Interviewer: The target is an FeS cluster biogenesis domain-containing protein from Paenibacillus: MKINVEPAVAQWYIDEMGLKHGDQLHIFVRLGGCGSVQPGMSLGITKEPSEAPRLKQVSEGIEFYMLEDQLWYLENKSLSLQFNEKEEGVGFYVS

The starting nanobody, numbered sequentially, is: QVQLVESGGGLVQTGGSLRLSCAASGRTIGDMRIGWFRQAPGKEREFVSSIRWSTGRTFYANSVKGRFTISRDNAKNTVYLQMNSLKAEDTAVYYCAAEDPFFGFIRRPEDYDYWGQGTQVTVSS

Modelled complex:
């Protein structure tokens, strides 16, 4: 179980959020939205520092993480963040 | 909650200009993306332009690049769409929309959480 972040995704968030090297992005479970694994739930992302136990991946100097207490959402699968050039945004995929 | 109110629509001749305003009220816009969408009769709602409030980063549909300019005024909590060189095909209801979280696609209407009521723009020859 791991988080995979395309470099293009990291760069897109750097530009969109004005991130600096070493910044942390919290991927969290939220109610509603178009869920991929659990009905009525989906993933969100926000700039939020944390030192808590977490699953993490560094991409382009940015740390993407999920807190250990939310990893149940992944059902022992991996999370992939992929950039879509045509629609300009990030897709979240669990597989 | 965020409420969005569009204004500035109207009737204008081909080649003319018009400026739309989107006033936001309620919570501070913060890191929201504010977008303009439009819907012509019998067509799907389509992306026009957007701006990330925090960074000022902008995006445009290919059909409006070079003619339309999106901007913001922090003091007035307002986003503007300056529309120049208007064409008949620009005739539509224009909607302002806001996306709070950083997840979703800029060009998809269903990824925007808050919507205004719309303002009519009619371009005549």
């Amino acid at each position: 179980m791991k988080i995979n972040v395309e470099p293009a995704v990291a760069q897109w968030y750097i530009d969109e959020m004005g991130l600096k090297h070493g910044d942390q992005l919290h991927i969290f479970v939220r109610l509603g939205g178009c869920g991929s694994v659990q009905p009525g739930m989906s993933l969100g992302i926000t700039k939020e520092p944390s030192e808590a136990p977490r699953l993490k991946q560094v991409s382009e100097g940015i740390e993407f993480y999920m807190l250990e207490d939310q990893l149940w959402y992944l059902e022992n699968k991996s999370l992939s963040l992929q950039f879509n050039e045509k629609e300009e945004g990030v897709g979240f995929y669990v597989s | 909650q965020v409420q969005l109110v569009e204004s500035g629509g109207g009737l204008v001749q081909t080649g003319g200009s018009l400026r739309l305003s989107c006033a936001a009220s309620g919570r501070t816009i913060g890191d929201m993306r504010i977008g303009w969408f439009r819907q012509a009769p019998g067509k799907e709602r389509e992306f026009v332009s957007s701006i990330r409030w925090s960074t000022g980063r902008t995006f445009y549909a290919n059909s409006v690049k070079g003619r339309f300019t999106i901007s913001r005024d922090n003091a007035k909590n307002t986003v503007y769409l300056q529309m120049n060189s208007l064409k008949a095909e620009d005739t539509a209801v224009y909607y302002c929309a806001a996306e709070d979280p950083f997840f979703g696609f800029i060009r998809r209407p269903e990824d925007y959480d808050y919507w205004g009521q719309g303002t009519q723009v009619t371009v005549s020859s």

Designer: All structures and outcomes here are computed, not measured, with each effect coming from a comparison of predicted interfaces.

Interviewer: The first design mutates the nanobody's glycine 30 to aspartate, phenylalanine 102 to tyrosine and phenylalanine 103 to methionine. Gly30 has no stable contact. In CDR3, both phenylalanines graze the target's Ile45, and Phe103 also its Phe92. What happens?

Designer: Computed binding is essentially unchanged, so the starting sequence remains the parent. Tyr102 rests against the target's Gly44 and Ile45, Met103 only brushes its Arg30, and Asp30 finds no partner.

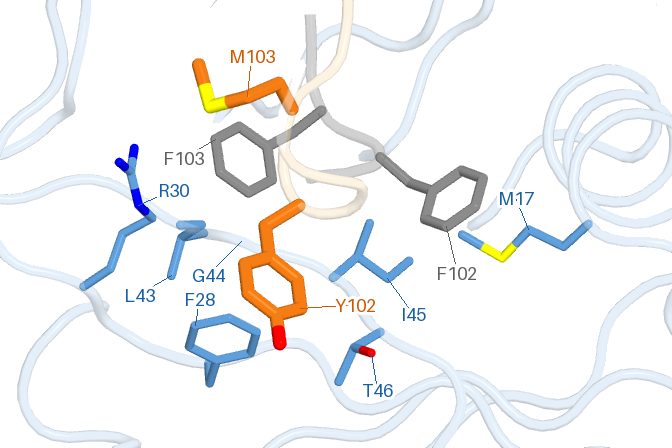
Phenylalanine 102 to tyrosine and phenylalanine 103 to methionine (old side chains gray, new orange), near the target's Arg30, Gly44 and Ile45 (blue). Only one of the repeated predictions is pictured each time, with dashes for its possible hydrogen bonds; the discussion ignores those that don't recur across predictions.

Interviewer: What about phenylalanine 59 to isoleucine, phenylalanine 102 to tyrosine and phenylalanine 103 to leucine? Phe59, in CDR2, lies against the target's Glu88, and the other two skim its Ile45.

Designer: That is expected to hurt. No reliable bound arrangement emerges. Tyr102 was tolerated before, so suspicion falls on the other two mutations, without separating them.

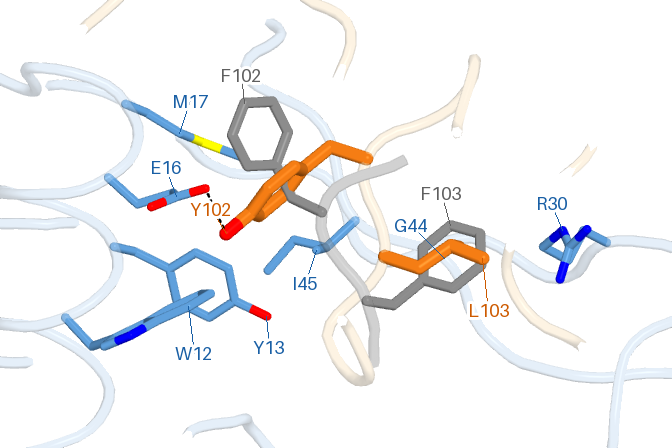
Phenylalanine 102 to tyrosine and phenylalanine 103 to leucine, near the target's Met17, Gly44 and Ile45.

Interviewer: Next come arginine 33 to asparagine, phenylalanine 59 to glutamate and phenylalanine 102 to leucine. Arg33, in CDR1, forms a salt bridge with the target's Glu16, Phe59 touches its Glu88, and Phe102 grazes its Ile45.

Designer: Computed binding goes down sharply, and the nanobody's placement becomes uncertain. Removing a positive charge and adding a negative one plausibly suits this acidic surface poorly.

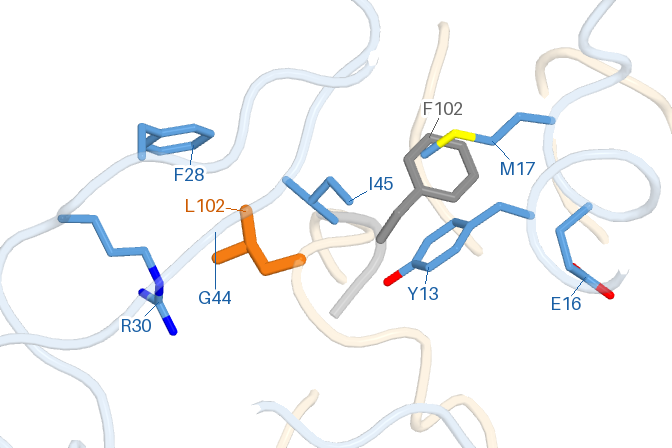
Phenylalanine 102 to leucine, near the target's Glu16, Met17 and Ile45.

Interviewer: Take glycine 30 to aspartate, proline 101 to glycine and isoleucine 106 to valine. Only Ile106 has steady contacts, leaning on the target's Trp12 and hydrogen bonding backbone to backbone with its Glu88.

Designer: Computed binding goes up greatly, making this the parent. Val106 keeps those contacts, packs against the target's Glu88 and adds a backbone bond to its Glu87. Asp30 and Gly101 make no lasting contact. A smaller side chain and a more flexible loop may let CDR3 settle closer, though no single mutation can take the credit.

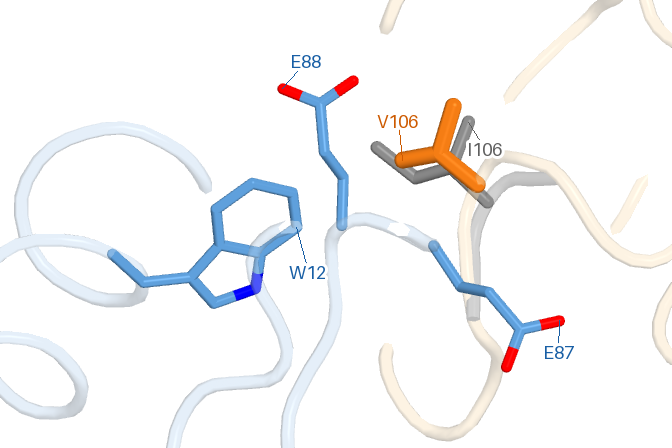
Isoleucine 106 to valine, beside the target's Trp12, Glu87 and Glu88.

Interviewer: On that parent, how does phenylalanine 105 to serine fare? The ring covers the target's Asn84, Glu87, Gly89 and Val90.

Designer: It is expected to hurt badly. Ser105 reaches only the target's Glu87, hydrogen bonding to its backbone. The nanobody's Phe102 also loses the target's Met17, and Phe103 loses its Arg30 and Gly44. The ring probably anchors the loop in a way a small polar group cannot.

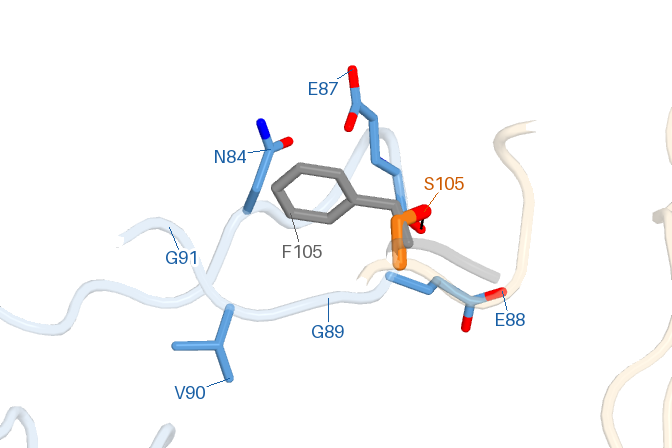
Phenylalanine 105 to serine, by the target's Asn84, Glu87, Gly89 and Val90.

Interviewer: And arginine 107 to tryptophan? Arg107 makes a salt bridge with the target's Glu88, plus packing and a backbone bond with its Glu87.

Designer: Computed binding goes down steeply, leaving no trustworthy pose. A bulky, neutral ring cannot replace the charge pairing and may fit poorly beside two glutamates.

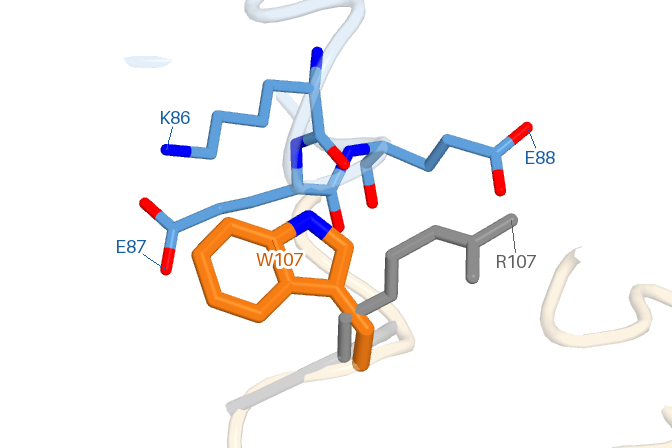
Arginine 107 to tryptophan, overlaid on the parent's pose near the target's Glu87 and Glu88.

Interviewer: Consider phenylalanine 102 to isoleucine, phenylalanine 103 to histidine and glycine 104 to arginine. In this parent, Phe102 sits on the target's Glu16 and Met17, Phe103 on its Arg30 and Gly44, and Gly104 just reaches its Gly89.

Designer: Together they are expected to hurt. Arg104 gains a backbone bond with the target's Val90 and packs against its Phe92, but Ile102 and His103 hardly make contact. The nanobody's Arg52 loses its salt bridge to the target's Glu16, and Val106 loses some of its hold. Those losses apparently outweigh the gains.

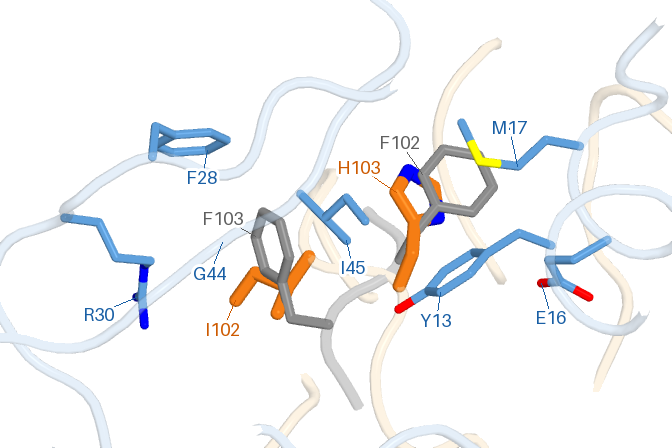
Phenylalanine 102 to isoleucine and phenylalanine 103 to histidine, near the target's Tyr13, Met17 and Ile45.

Interviewer: What of threonine 55 to lysine, arginine 57 to methionine and phenylalanine 102 to asparagine? Thr55 and Phe102 both touch the target's Met17, while Arg57 rests on its Trp12 and pairs with its Asp15 and Glu16.

Designer: There is a large drop in computed binding, with no dependable pose. Giving up two salt bridges and an aromatic ring probably weakens the grip on this helical stretch of the target.

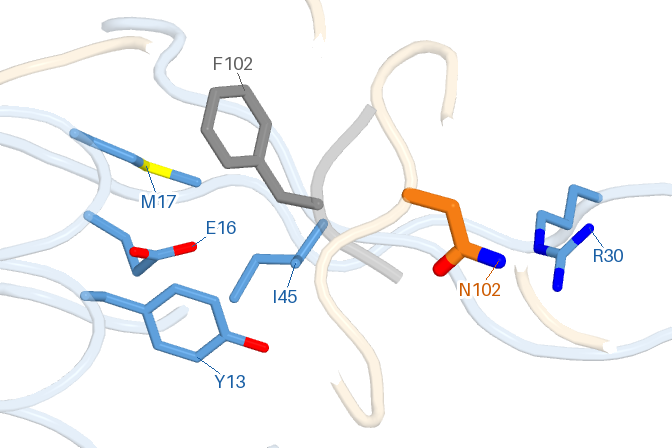
Phenylalanine 102 to asparagine, overlaid on the parent's pose near the target's Glu16 and Met17.

Interviewer: Then there is isoleucine 29 to leucine, a CDR1 position with no stable target contact.

Designer: It is expected to help, and this design becomes the parent. Leu29 makes no stable contact either, so the interface offers no explanation. An effect on loop shape is only a guess.

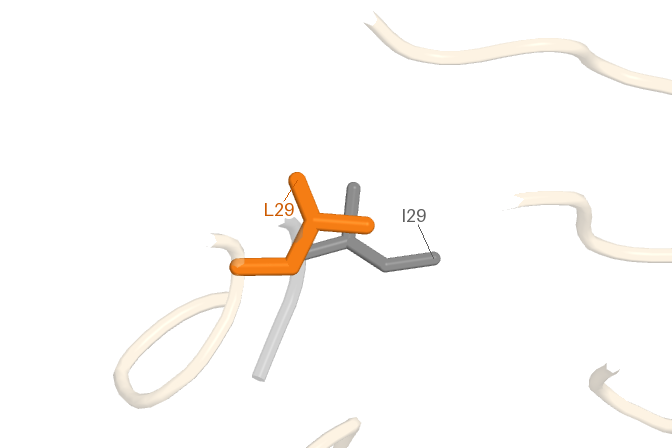
Isoleucine 29 to leucine, with no target residue close enough to draw.

Interviewer: How about glycine 104 to asparagine, phenylalanine 105 to threonine and valine 106 to histidine? Gly104 skims the target's Glu88 and Gly89, Phe105 covers its patch around Val90, and Val106 holds its Trp12, Glu87 and Glu88.

Designer: Computed binding goes down a long way. The nanobody shifts, and Asn104 and His106 hydrogen bond to the target's backbone, but Thr105 scarcely reaches its Val90. Phe102 and Phe103 lose packing too. As with serine, removing the ring at 105 may be the main cost.

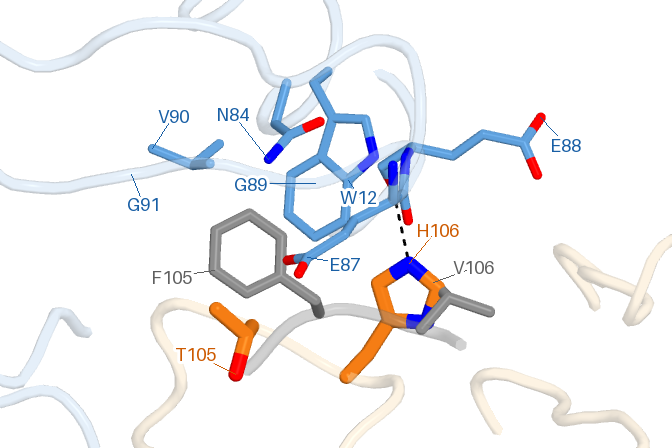
Phenylalanine 105 to threonine and valine 106 to histidine, near the target's Trp12, Glu88 and Val90.

Interviewer: Suppose we change arginine 108 to histidine. Arg108 lies against the target's Glu87 and forms a salt bridge with it.

Designer: Computed binding goes down. His108 still touches that glutamate, but with a hydrogen bond replacing the salt bridge, and the nanobody's Val106 loses its backbone bond there. Histidine, shorter and mostly uncharged, seems a weaker partner.

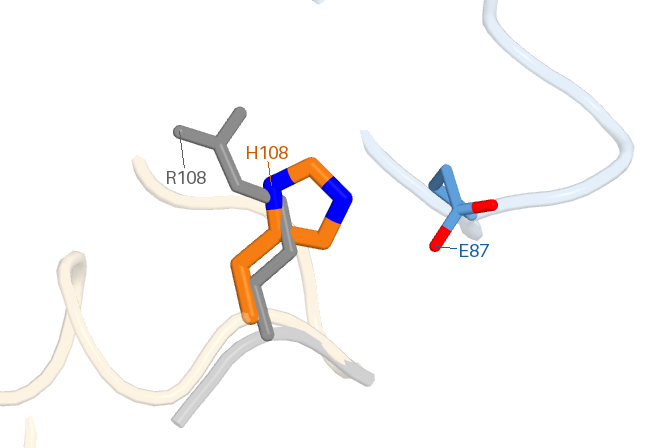
Arginine 108 to histidine, beside the target's Glu87.

Interviewer: Now serine 54 to tyrosine, phenylalanine 105 to leucine and arginine 108 to lysine. Ser54 brushes the target's Glu16, while Phe105 and Arg108 both engage its Glu87.

Designer: These are expected to hurt considerably, and no convincing complex forms. Keeping 105 hydrophobic and 108 positive is not enough here. Shape may matter, or the added bulk at 54 may be responsible.

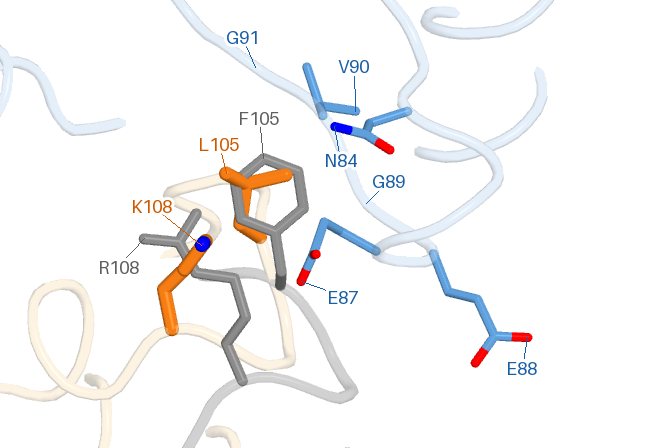
Phenylalanine 105 to leucine and arginine 108 to lysine, near the target's Asn84, Glu87 and Val90.

Interviewer: What follows from arginine 33 to lysine, serine 54 to histidine and phenylalanine 103 to leucine? Arg33 pairs with the target's Glu16, Ser54 grazes it, and Phe103 contacts its Arg30 and Gly44.

Designer: Computed binding goes down heavily. His54 reaches the target's Met17, and Leu103 adds its Leu43 and Phe92, but Lys33 makes no steady contact. The missing salt bridge is a likely cause, since lysine lacks arginine's reach and broad charged tip.

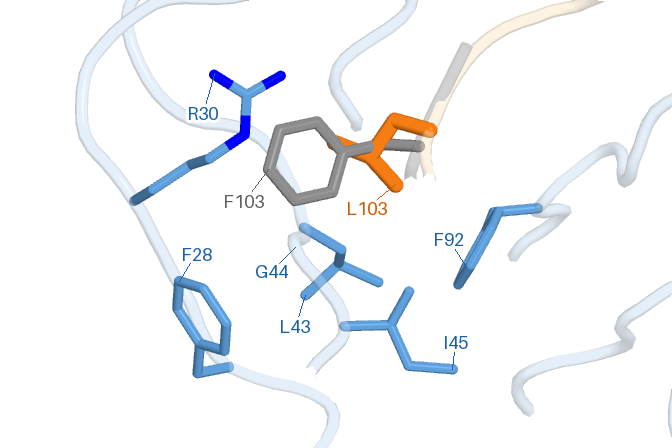
Phenylalanine 103 to leucine, among the target's Arg30, Leu43, Gly44 and Phe92.

Interviewer: Take arginine 57 to tyrosine, phenylalanine 102 to tyrosine and arginine 108 to aspartate. Arg57 pairs with the target's Asp15 and Glu16, Phe102 rests on its Glu16 and Met17, and Arg108 pairs with its Glu87.

Designer: The combination is expected to hurt severely. The pose moves, with Tyr57 hydrogen bonding to the target's Trp12, Tyr102 touching its Met17 and Lys47, and Asp108 pairing with its Arg30. Phe105 loses part of its patch. Repulsion between Asp108 and the target's Glu87 could drive the shift.

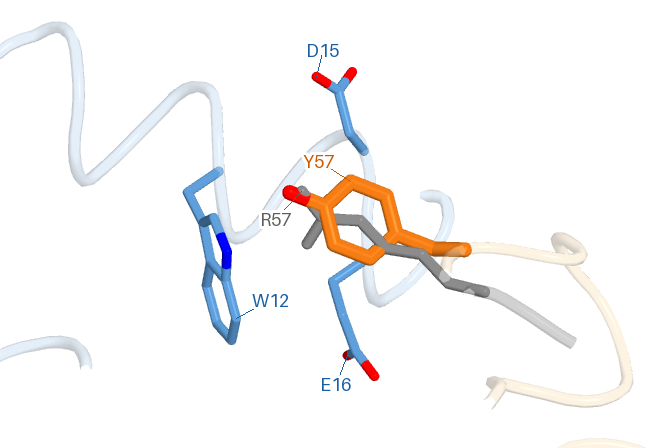
Arginine 57 to tyrosine, beside the target's Trp12, Asp15 and Glu16.

Interviewer: What about phenylalanine 102 to leucine alone? The ring lies on the target's Glu16 and Met17.

Designer: Computed binding goes down substantially. Leu102 actually touches more of the target, including Tyr13, Met17, Ile45 and Thr46, and makes backbone hydrogen bonds. However, the nanobody's Arg57 loses its salt bridge to the target's Asp15, and Arg107 its backbone bond to Glu87. The ring may hold the loop where the other contacts work best.

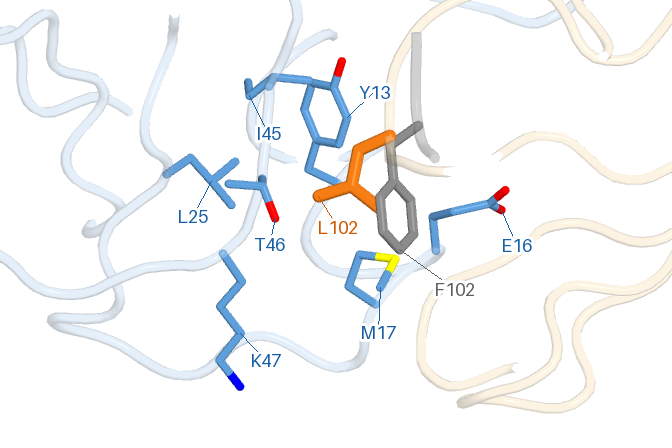
Phenylalanine 102 to leucine, among the target's Tyr13, Met17, Ile45 and Thr46.

Interviewer: And serine 54 to alanine, phenylalanine 102 to leucine and phenylalanine 103 to proline? Ser54 and Phe102 sit by the target's Glu16, and Phe103 by its Arg30 and Gly44.

Designer: They are expected to hurt a great deal. Ala54 makes no stable contact, Leu102 moves to the target's Arg30, and Pro103 meets its Gly44, Ile45 and Phe92. Leu102 was costly alone and may account for this.

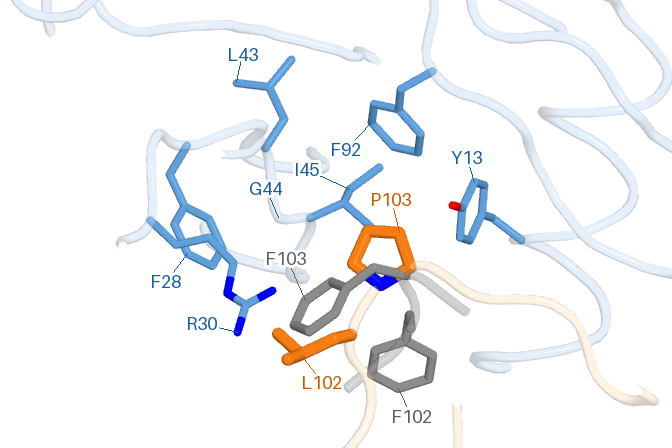
Phenylalanine 102 to leucine and phenylalanine 103 to proline, near the target's Arg30, Ile45 and Phe92.

Interviewer: How does phenylalanine 103 to methionine do by itself? Phe103 rests against the target's Arg30 and Gly44.

Designer: Computed binding goes up, and the mutation is kept. Met103 lies along the target's Leu43, Gly44, Ile45 and Phe92, where a flexible hydrophobic chain probably fits better than a rigid ring. It brought no net gain in the first design, with a different parent and accompanying mutations, so context seems to matter.

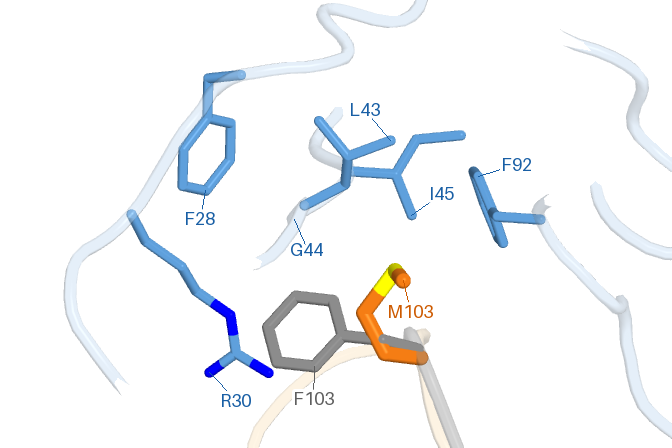
Phenylalanine 103 to methionine, against the target's Leu43, Gly44, Ile45 and Phe92.

Interviewer: Which design comes out best overall?

Designer: That one, with computed binding far above the start and a confidently predicted interface. It carries isoleucine 29 to leucine, glycine 30 to aspartate, proline 101 to glycine, phenylalanine 103 to methionine and isoleucine 106 to valine.

Its sequence is: QVQLVESGGGLVQTGGSLRLSCAASGRTLDDMRIGWFRQAPGKEREFVSSIRWSTGRTFYANSVKGRFTISRDNAKNTVYLQMNSLKAEDTAVYYCAAEDGFMGFVRRPEDYDYWGQGTQVTVSS

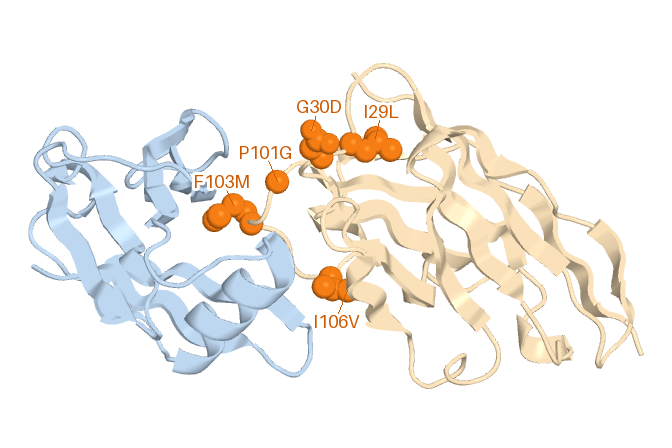
The final complex, with the target pale blue, the nanobody pale orange and the mutated side chains as orange spheres.

Interviewer: So what does this target want from a binder?

Designer: The predictions favor arginines facing two acidic patches. The nanobody's Arg33, Arg52 and Arg57 converge on the target's Glu16, with Arg57 also reaching Asp15, while Arg107 and Arg108 meet its Glu88 and Glu87. The evidence is most direct for 107 and 108, each mutated alone.

CDR3 supplies much of the packing. The predictions favor phenylalanine at 102 over the target's Met17, phenylalanine at 105 over its Gly89 and Val90, and methionine at 103 along its strand residues. Valine at 106, alongside glycine at 101, seems to suit backbone pairing with the target's Glu87 and Glu88.

They argue against replacing those arginines, adding negative charge opposite the glutamates, or swapping the rings at 102 and 105 for smaller side chains, even when the replacement makes new contacts of its own.